Designing a nanobody against a four-helix bundle copper-binding protein

The target is a four-helix bundle copper-binding protein from Chlamydiia, or possibly one domain of it: MHQMMECMSICAACAKKCMDEGQKKTAALCAECADVCALAIKSASCQSEFQHQIMDLCAQVCQRCADECSKMQADHCKECAEACRRCAESCSTTHSMS

The starting nanobody and first baseline, numbered sequentially along its chain: EVQLLESGGGLVQAGDSLRLSCAASGRTDSILAIGWFRQAPGKEREFVAAITWHDGNTYYADSVKGRFTISRDNAKNTVYLQMNSLKPEDTAIYYCAAVTLARRRKIPEPDNYDYWGQGTQVTVSS

Here is the predicted structure of the unmutated complex.
Amino acid sequence: MHQMMECMSICAACAKKCMDEGQKKTAALCAECADVCALAIKSASCQSEFQHQIMDLCAQVCQRCADECSKMQADHCKECAEACRRCAESCSTTHSMS
Amino acid sequence: EVQLLESGGGLVQAGDSLRLSCAASGRTDSILAIGWFRQAPGKEREFVAAITWHDGNTYYADSVKGRFTISRDNAKNTVYLQMNSLKPEDTAIYYCAAVTLARRRKIPEPDNYDYWGQGTQVTVSS
Repeated sequence: MHQMMECMSICAACAKKCMDEGQKKTAALCAECADVCALAIKSASCQSEFQHQIMDLCAQVCQRCADECSKMQADHCKECAEACRRCAESCSTTHSMS
Repeated sequence: EVQLLESGGGLVQAGDSLRLSCAASGRTDSILAIGWFRQAPGKEREFVAAITWHDGNTYYADSVKGRFTISRDNAKNTVYLQMNSLKPEDTAIYYCAAVTLARRRKIPEPDNYDYWGQGTQVTVSS
């Protein structure tokens, strides 16, 4: 939960900064990542019957966002990549058998 | 690409301790978790322990709880398995493995690990 909330905030800020710099592809991906993180937080909080599938999507989008942001030199992209990797880890790893 | 290299295996007596190392190289920023698995002759590969790469959450098989400790050295990109109170039943080839694909998964399942080391032999004599 904390990792998803932090990722949502950092990706939203990164999306704005990337758009201002003309990095439209990166900006769009960061914005989408922020939206998926927000959905994942909401679905977990309300114990949605779809929360497993939404978490799976969140992990994949965050990893993709982290991979793209890692290619960029800007400090906000590096911060976004780190937050996205922590979020992808959190959403991906469970001891649970379900 | 991620490469994993195990070390620290050997021959010890029951009750002894041994520390295994798993050194990760390559695209270590893509690693989400490191797990240890073991395979005894004639048996299937079984889960031993795992640690998440960024947050350091640990997981243990019931058979090793209280005896084995998994840890990570952030500076060296290396994961350790401290094995205490070793038993002849712990004799196996020990493999480290990495999870790099982000999707929801069960930590003990070997099919979810994308990269594997070559293994290090641990032999515990009576």

All structures and binding outcomes here are computed, not measured.

What does T100S do in the binder's CDR3 loop? Prediction: binding is weaker. Thr100 hydrogen-bonds through its backbone to target Gln63, and the mutant cannot be placed reliably on the target. Serine has the same backbone, so this contact does not explain the loss.

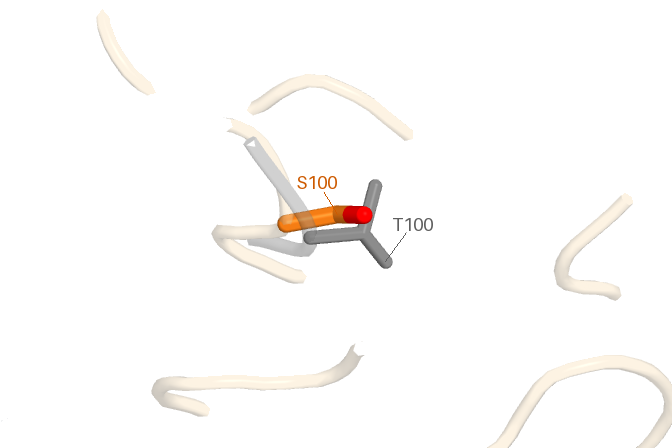
T100S, with no target residue near enough to draw; close-ups show old side chains in gray, new ones in orange and target residues in blue. Only one of the repeated predictions is pictured each time, with dashes for its possible hydrogen bonds; the text goes by what most predictions agree on, which may be fewer bonds.

How does I107N, also in CDR3, fare? Prediction: it destabilizes the complex. Binder Ile107 rests against target Thr93, while the mutant has no dependable docking position. A polar amide may be a poor substitute for hydrocarbon beside threonine's methyl group.

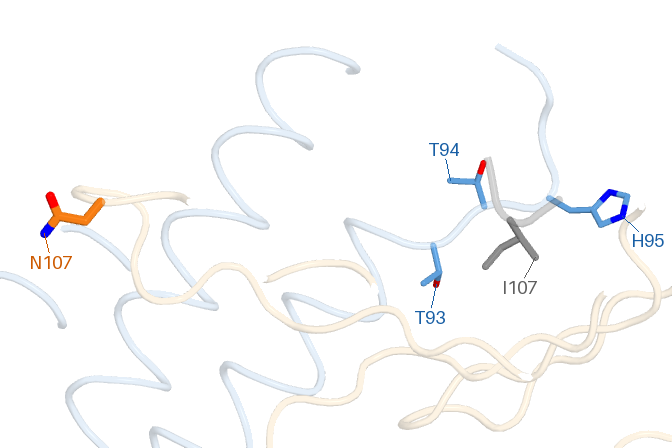
I107N laid onto the baseline's pose, with target Thr93, Thr94 and His95.

What if S30R in CDR1, W53F in CDR2 and A102T in CDR3 come together? Prediction: the mutant is less likely to bind. In the baseline, Ser30 grazes target Gln63 and Arg85, Trp53's backbone bonds to target Glu89, and Ala102 sits against target Ala59 and Gln63, bonding to the latter through its backbone. Threonine might crowd that spot, but the mutant's placement is uncertain and no mutation can be singled out.

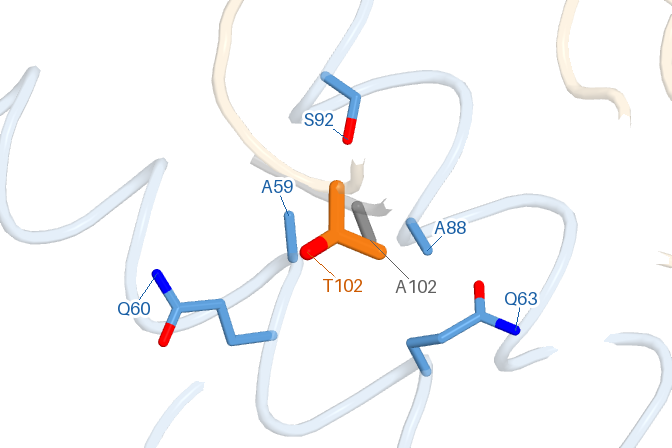
A102T, with target Ala59, Gln60, Gln63, Ala88 and Ser92.

What follows from H54R in CDR2? Prediction: binding is stronger, and this mutant becomes the baseline. Like histidine, binder Arg54 lies against target Arg85, Arg86 and Glu89 and makes a backbone hydrogen bond to Glu89. It adds a salt bridge to Glu89, which plausibly outweighs repulsion from Arg85 and the hydrogen bonds lost by binder Asp29, Thr52 and Asp55.

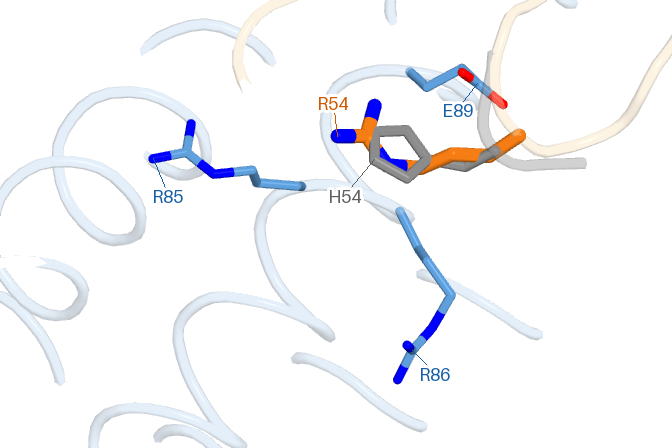
H54R, with target Arg85, Arg86 and Glu89.

How does this baseline respond to T100V? Prediction: the complex is greatly destabilized. Valine keeps threonine's shape without its hydroxyl, yet no trustworthy pose emerges. Thr100's bond to target Gln63 uses only backbone, so the cause is unclear.

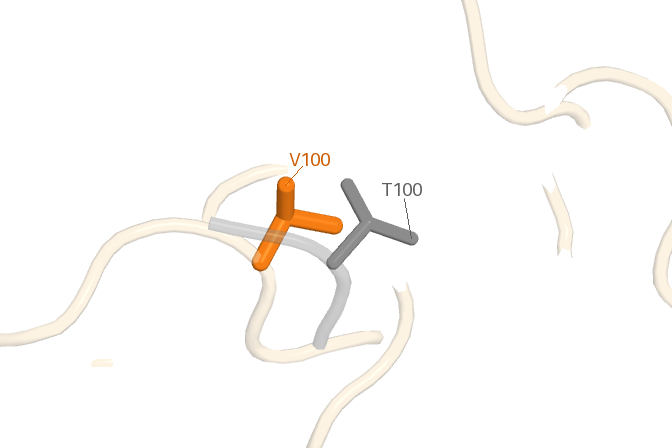
T100V, with no target residue near enough to draw.

What about I107L, which moves a side-chain branch? Prediction: the mutant is less likely to bind. Leucine only brushes target Thr93, where isoleucine packs against it. Binder Arg104 also loses its contacts with target Met55, Cys91 and His95, suggesting that the loop shifts in this setting.

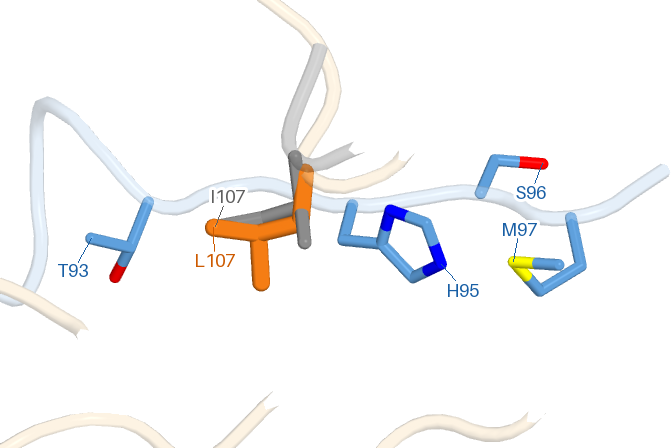
I107L, with target Thr93, His95, Ser96 and Met97.

What does L32S do in CDR1? Prediction: binding is much weaker. Binder Leu32 leans on target Glu89, and the serine mutant finds no convincing pose. Glutamate has a hydrocarbon stem that leucine can cover, and serine is probably too small and polar for that job.

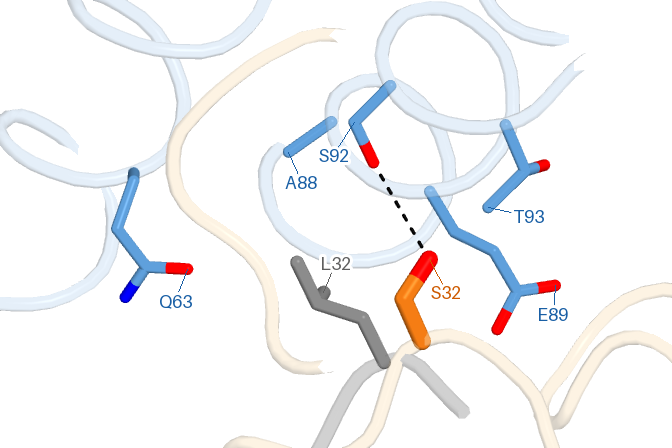
L32S, with target Gln63, Ala88, Glu89, Ser92 and Thr93.

How does I107N behave with Arg54 in place? Prediction: it strongly destabilizes the complex. Again, trading away the isoleucine that meets target Thr93 leaves the docking uncertain, supporting the idea that this site prefers a nonpolar side chain.

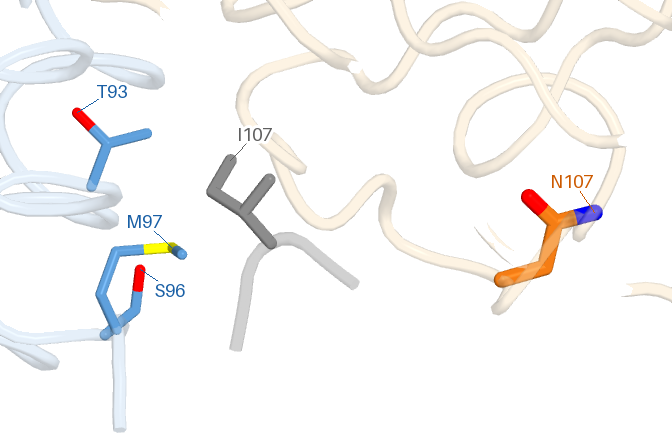
I107N laid onto the baseline's pose, with target Thr93, Ser96 and Met97.

What happens with D29E and S30D in CDR1 plus R104D in CDR3? Prediction: the mutant is far less likely to bind, and it lacks a reliable pose. In the baseline, Asp29 forms a salt bridge with target Arg85, Ser30 skims target Gln63, and Arg104 lies along target His52, Met55, Asp56 and His95. An aspartate at 104 would cover less surface and could repel target Asp56, though the other mutations may contribute.

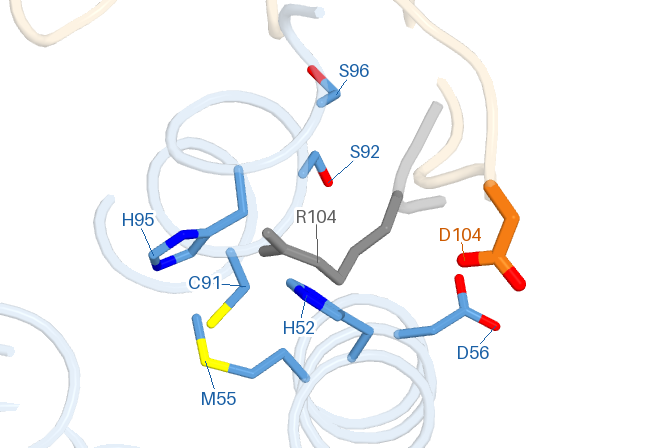
R104D laid onto the baseline's pose, with target residues including His52, Met55, Asp56 and His95.

What comes of D55L in CDR2 with L101R and I107L in CDR3? Prediction: binding is much stronger, and all three mutations enter the baseline. Binder Asp55 sits near the like charge of target Glu89. Leucine removes that repulsion, keeps the backbone bond and packs against target Gln3, Glu89 and Ser90, while binder Thr52 regains its hydrogen bond to Glu89. Arg101 only grazes target Gln63, as leucine did, and Leu107 packs on target Thr93. Position 55 is a plausible source of the gain, but it is not tested alone.

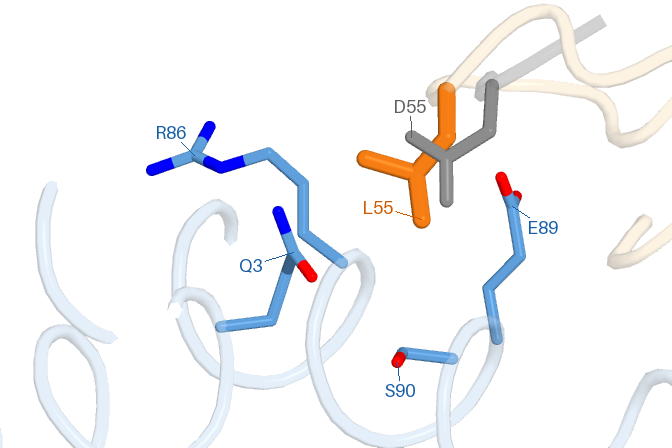
D55L, with target Gln3, Arg86, Glu89 and Ser90.

What if L55G is combined with the reversions R101L and L107I? Prediction: the complex is much less stable. Binder Gly55 keeps the backbone bond to target Glu89 but has no side chain to pack, while positions 101 and 107 touch the same partners as before. Salt bridges from binder Arg54 to target Glu89 and binder Arg103 to target Asp56 vanish. Removing the negative charge at 55 seems insufficient by itself.

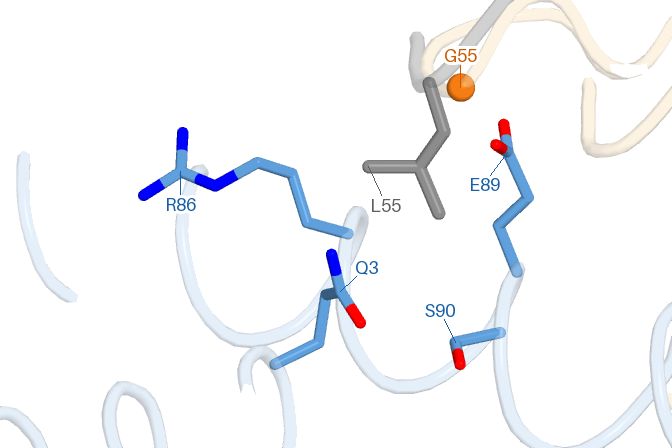
L55G, with target Gln3, Arg86, Glu89 and Ser90.

What does A33V do in CDR1? Prediction: binding is about the same, so the baseline stays. Alanine and valine both make only glancing contact with target Thr93. Binder Arg54 gains packing against target Glu89, to no evident benefit.

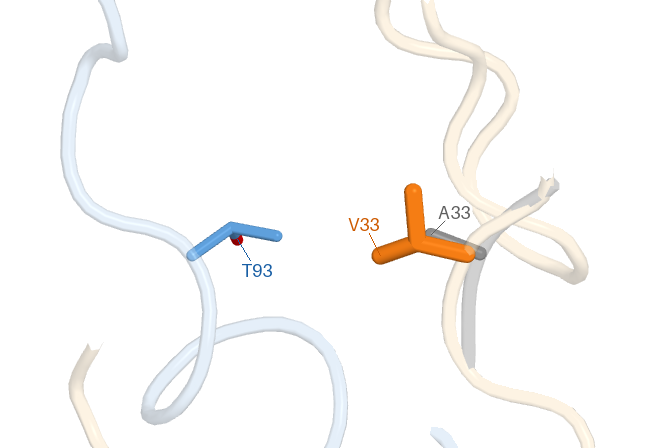
A33V, with target Thr93.

How does Y59R in CDR2 fare? Prediction: it destabilizes the complex. Binder Tyr59 has no persistent target contact in this baseline, whereas arginine reaches target Met97, and CDR3 gains contacts with target Ser96. However, backbone bonds from binder Trp53 to target Glu89 and binder Arg105 to target Thr94 disappear. The new contacts may cost more than they bring.

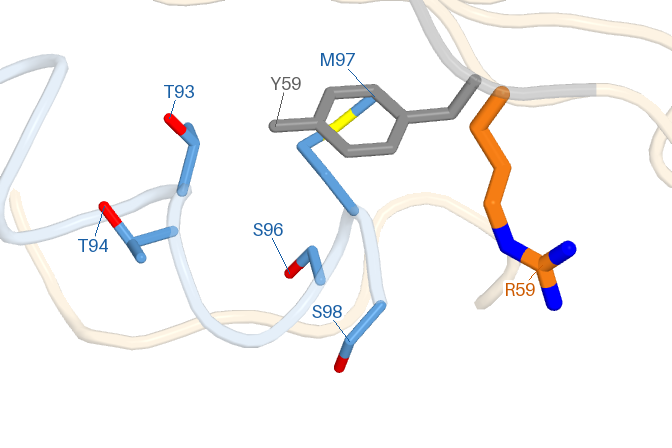
Y59R, with target Thr93, Thr94, Ser96, Met97 and Ser98.

What about D29S, T100G and L107V, all of which shrink side chains? Prediction: the mutant is much less likely to bind. Ser29 trades a salt bridge with target Arg85 for a backbone hydrogen bond, Gly100 retains the bond to target Gln63, and Val107 scarcely reaches target Thr93. Binder Arg54 and Arg103 lose their salt bridges, though Arg105 gains one to target Asp56. Reduced charge pairing and packing could both matter.

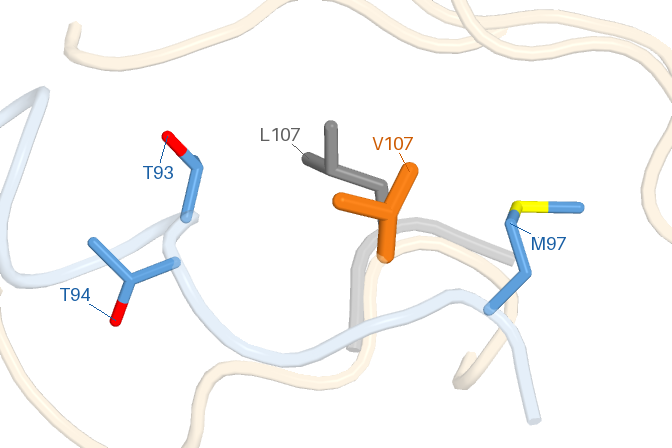
L107V, with target Thr93, Thr94 and Met97.

What results from L55I, R101G and L107F? Prediction: binding is far weaker. Ile55 keeps leucine's partners, Phe107 touches target Ser96 as well as Thr93, and Gly101 brushes target Ser92 in place of Gln63. Binder Ala102 loses its bond to target Gln63, and binder Arg103 leaves target Asp56. Glycine may loosen CDR3, or phenylalanine may displace it.

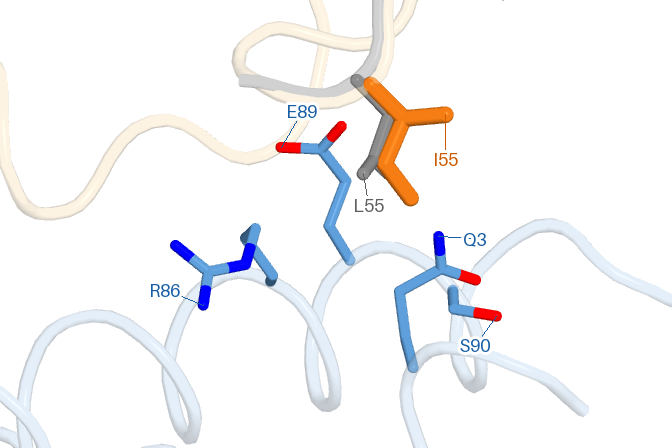
L55I, with target Gln3, Arg86, Glu89 and Ser90.

What if R54Y, L55D and L107V are combined? Prediction: they greatly destabilize the complex, leaving no credible pose. Tyrosine cannot replace Arg54's salt bridge to target Glu89, aspartate restores a negative charge where Leu55 packs beside that glutamate, and valine offers less to target Thr93. Each could share the blame.

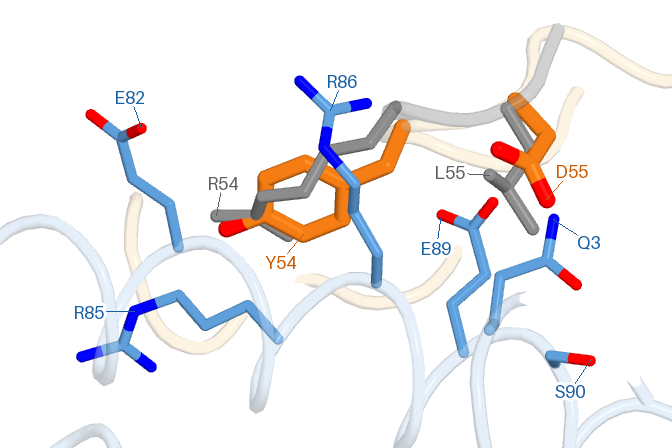
R54Y and L55D, with target residues including Gln3, Arg85, Arg86 and Glu89.

How do S30K, G56D and R101V act together across the three CDRs? Prediction: the mutant is far less likely to bind. Lys30 adds a faint contact with target Asp67, the binder's new Asp56 loses glycine's slight touch on target Glu89, and Val101 still grazes target Gln63. Binder Arg103 loses contact with target Asp56 and Gln60. Another acid near Glu89 may be unfavorable, but these light contacts settle little.

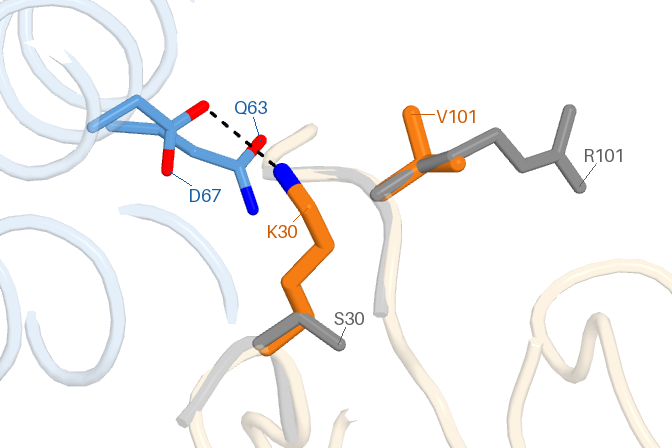
S30K and R101V, with target Gln63 and Asp67.

What happens when A33V and T100V join N112H in CDR3? Prediction: they stabilize the complex, and this mutant becomes the baseline. Val33 still skims target Thr93, Val100 keeps the backbone bond to target Gln63, and position 112 has no steady contact before or after. Elsewhere, binder Phe47, Lys106 and Leu107 gain contacts with target Met97, His95 and Ser96 respectively, while Arg103, Arg104 and Arg105 shed some. The benefit may be indirect. A33V alone is neutral and T100V is very costly on an earlier baseline, so context appears to matter.

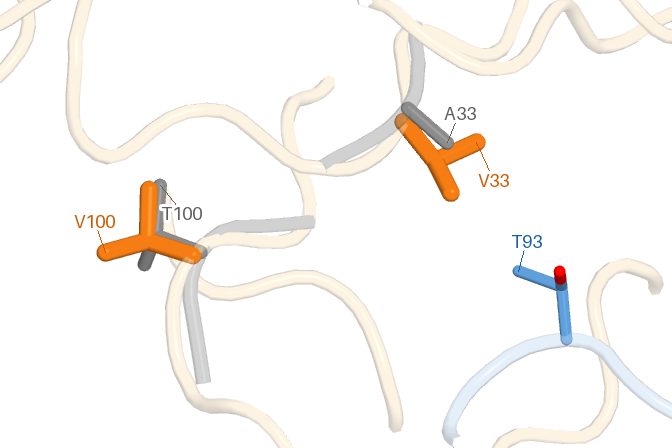
T100V and A33V, with target Thr93.

What does R104S do? Prediction: binding is much weaker. Serine keeps arginine's contacts with target Asp56 and adds others with Met55 and Cys91, but loses His52. Binder Arg105 and Lys106 also lose hydrogen bonds to target Ser92 and His95. The long, positive side chain may help hold CDR3 in position.

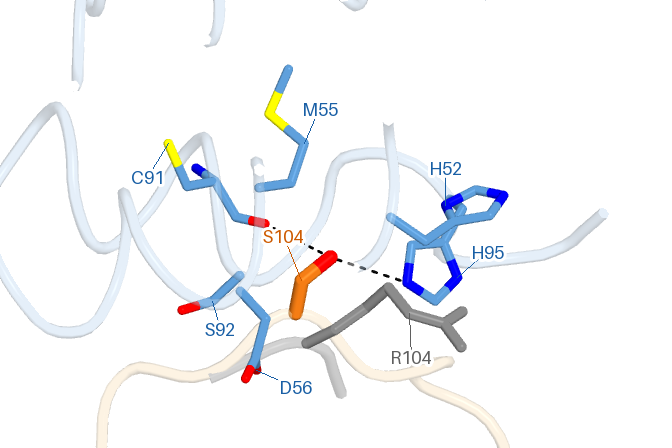
R104S, with target residues including His52, Met55, Asp56 and Cys91.

The best design overall carries A33V, H54R, D55L, T100V, L101R, I107L and N112H. Its interface is modelled with confidence, and its predicted binding is far stronger than the starting nanobody's.

Its sequence: EVQLLESGGGLVQAGDSLRLSCAASGRTDSILVIGWFRQAPGKEREFVAAITWRLGNTYYADSVKGRFTISRDNAKNTVYLQMNSLKPEDTAIYYCAAVVRARRRKLPEPDHYDYWGQGTQVTVSS

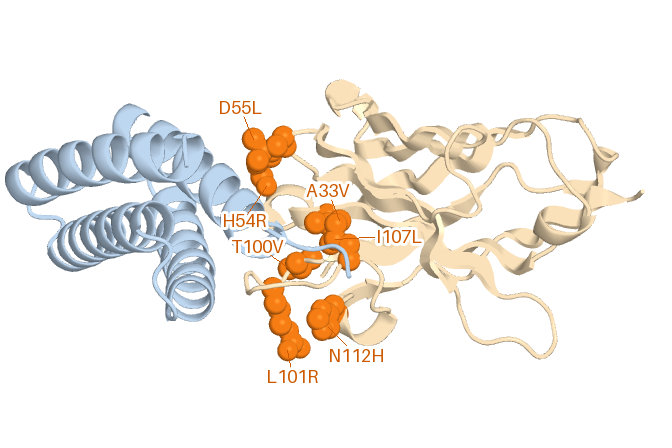
The whole final complex, with the target in pale blue, the binder in pale orange and side chains that differ from the start as orange spheres.

The predictions favor a binder that surrounds target Glu89, with leucine at 32, a hydrogen-bonding threonine at 52, and backbone bonds from 53 to 55. They favor arginine at 54, which pairs with target Glu82 in the final model, and a nonpolar side chain such as leucine at 55. Binder Asp29 supplies a negative partner for target Arg85.

In CDR3, the favored designs keep a small alanine at 102 against target Ala59 and Gln63, a long arginine at 104 by target His52 and Asp56, and leucine or isoleucine at 107 near target Thr93 and Ser96. Backbone bonds to target Gln63 and Ser92 anchor the loop, while binder Phe47, Tyr59 and Pro108 pack against target Met97.

The predictions argue against serine at 32 or 104, asparagine at 107 and arginine at 59. Less directly, they discourage acidic residues facing target Glu89 or Asp56, and glycine at 55. Mutations at 100 and 107 need testing on each baseline, since the same change can appear in both a weaker and a stronger predicted binder.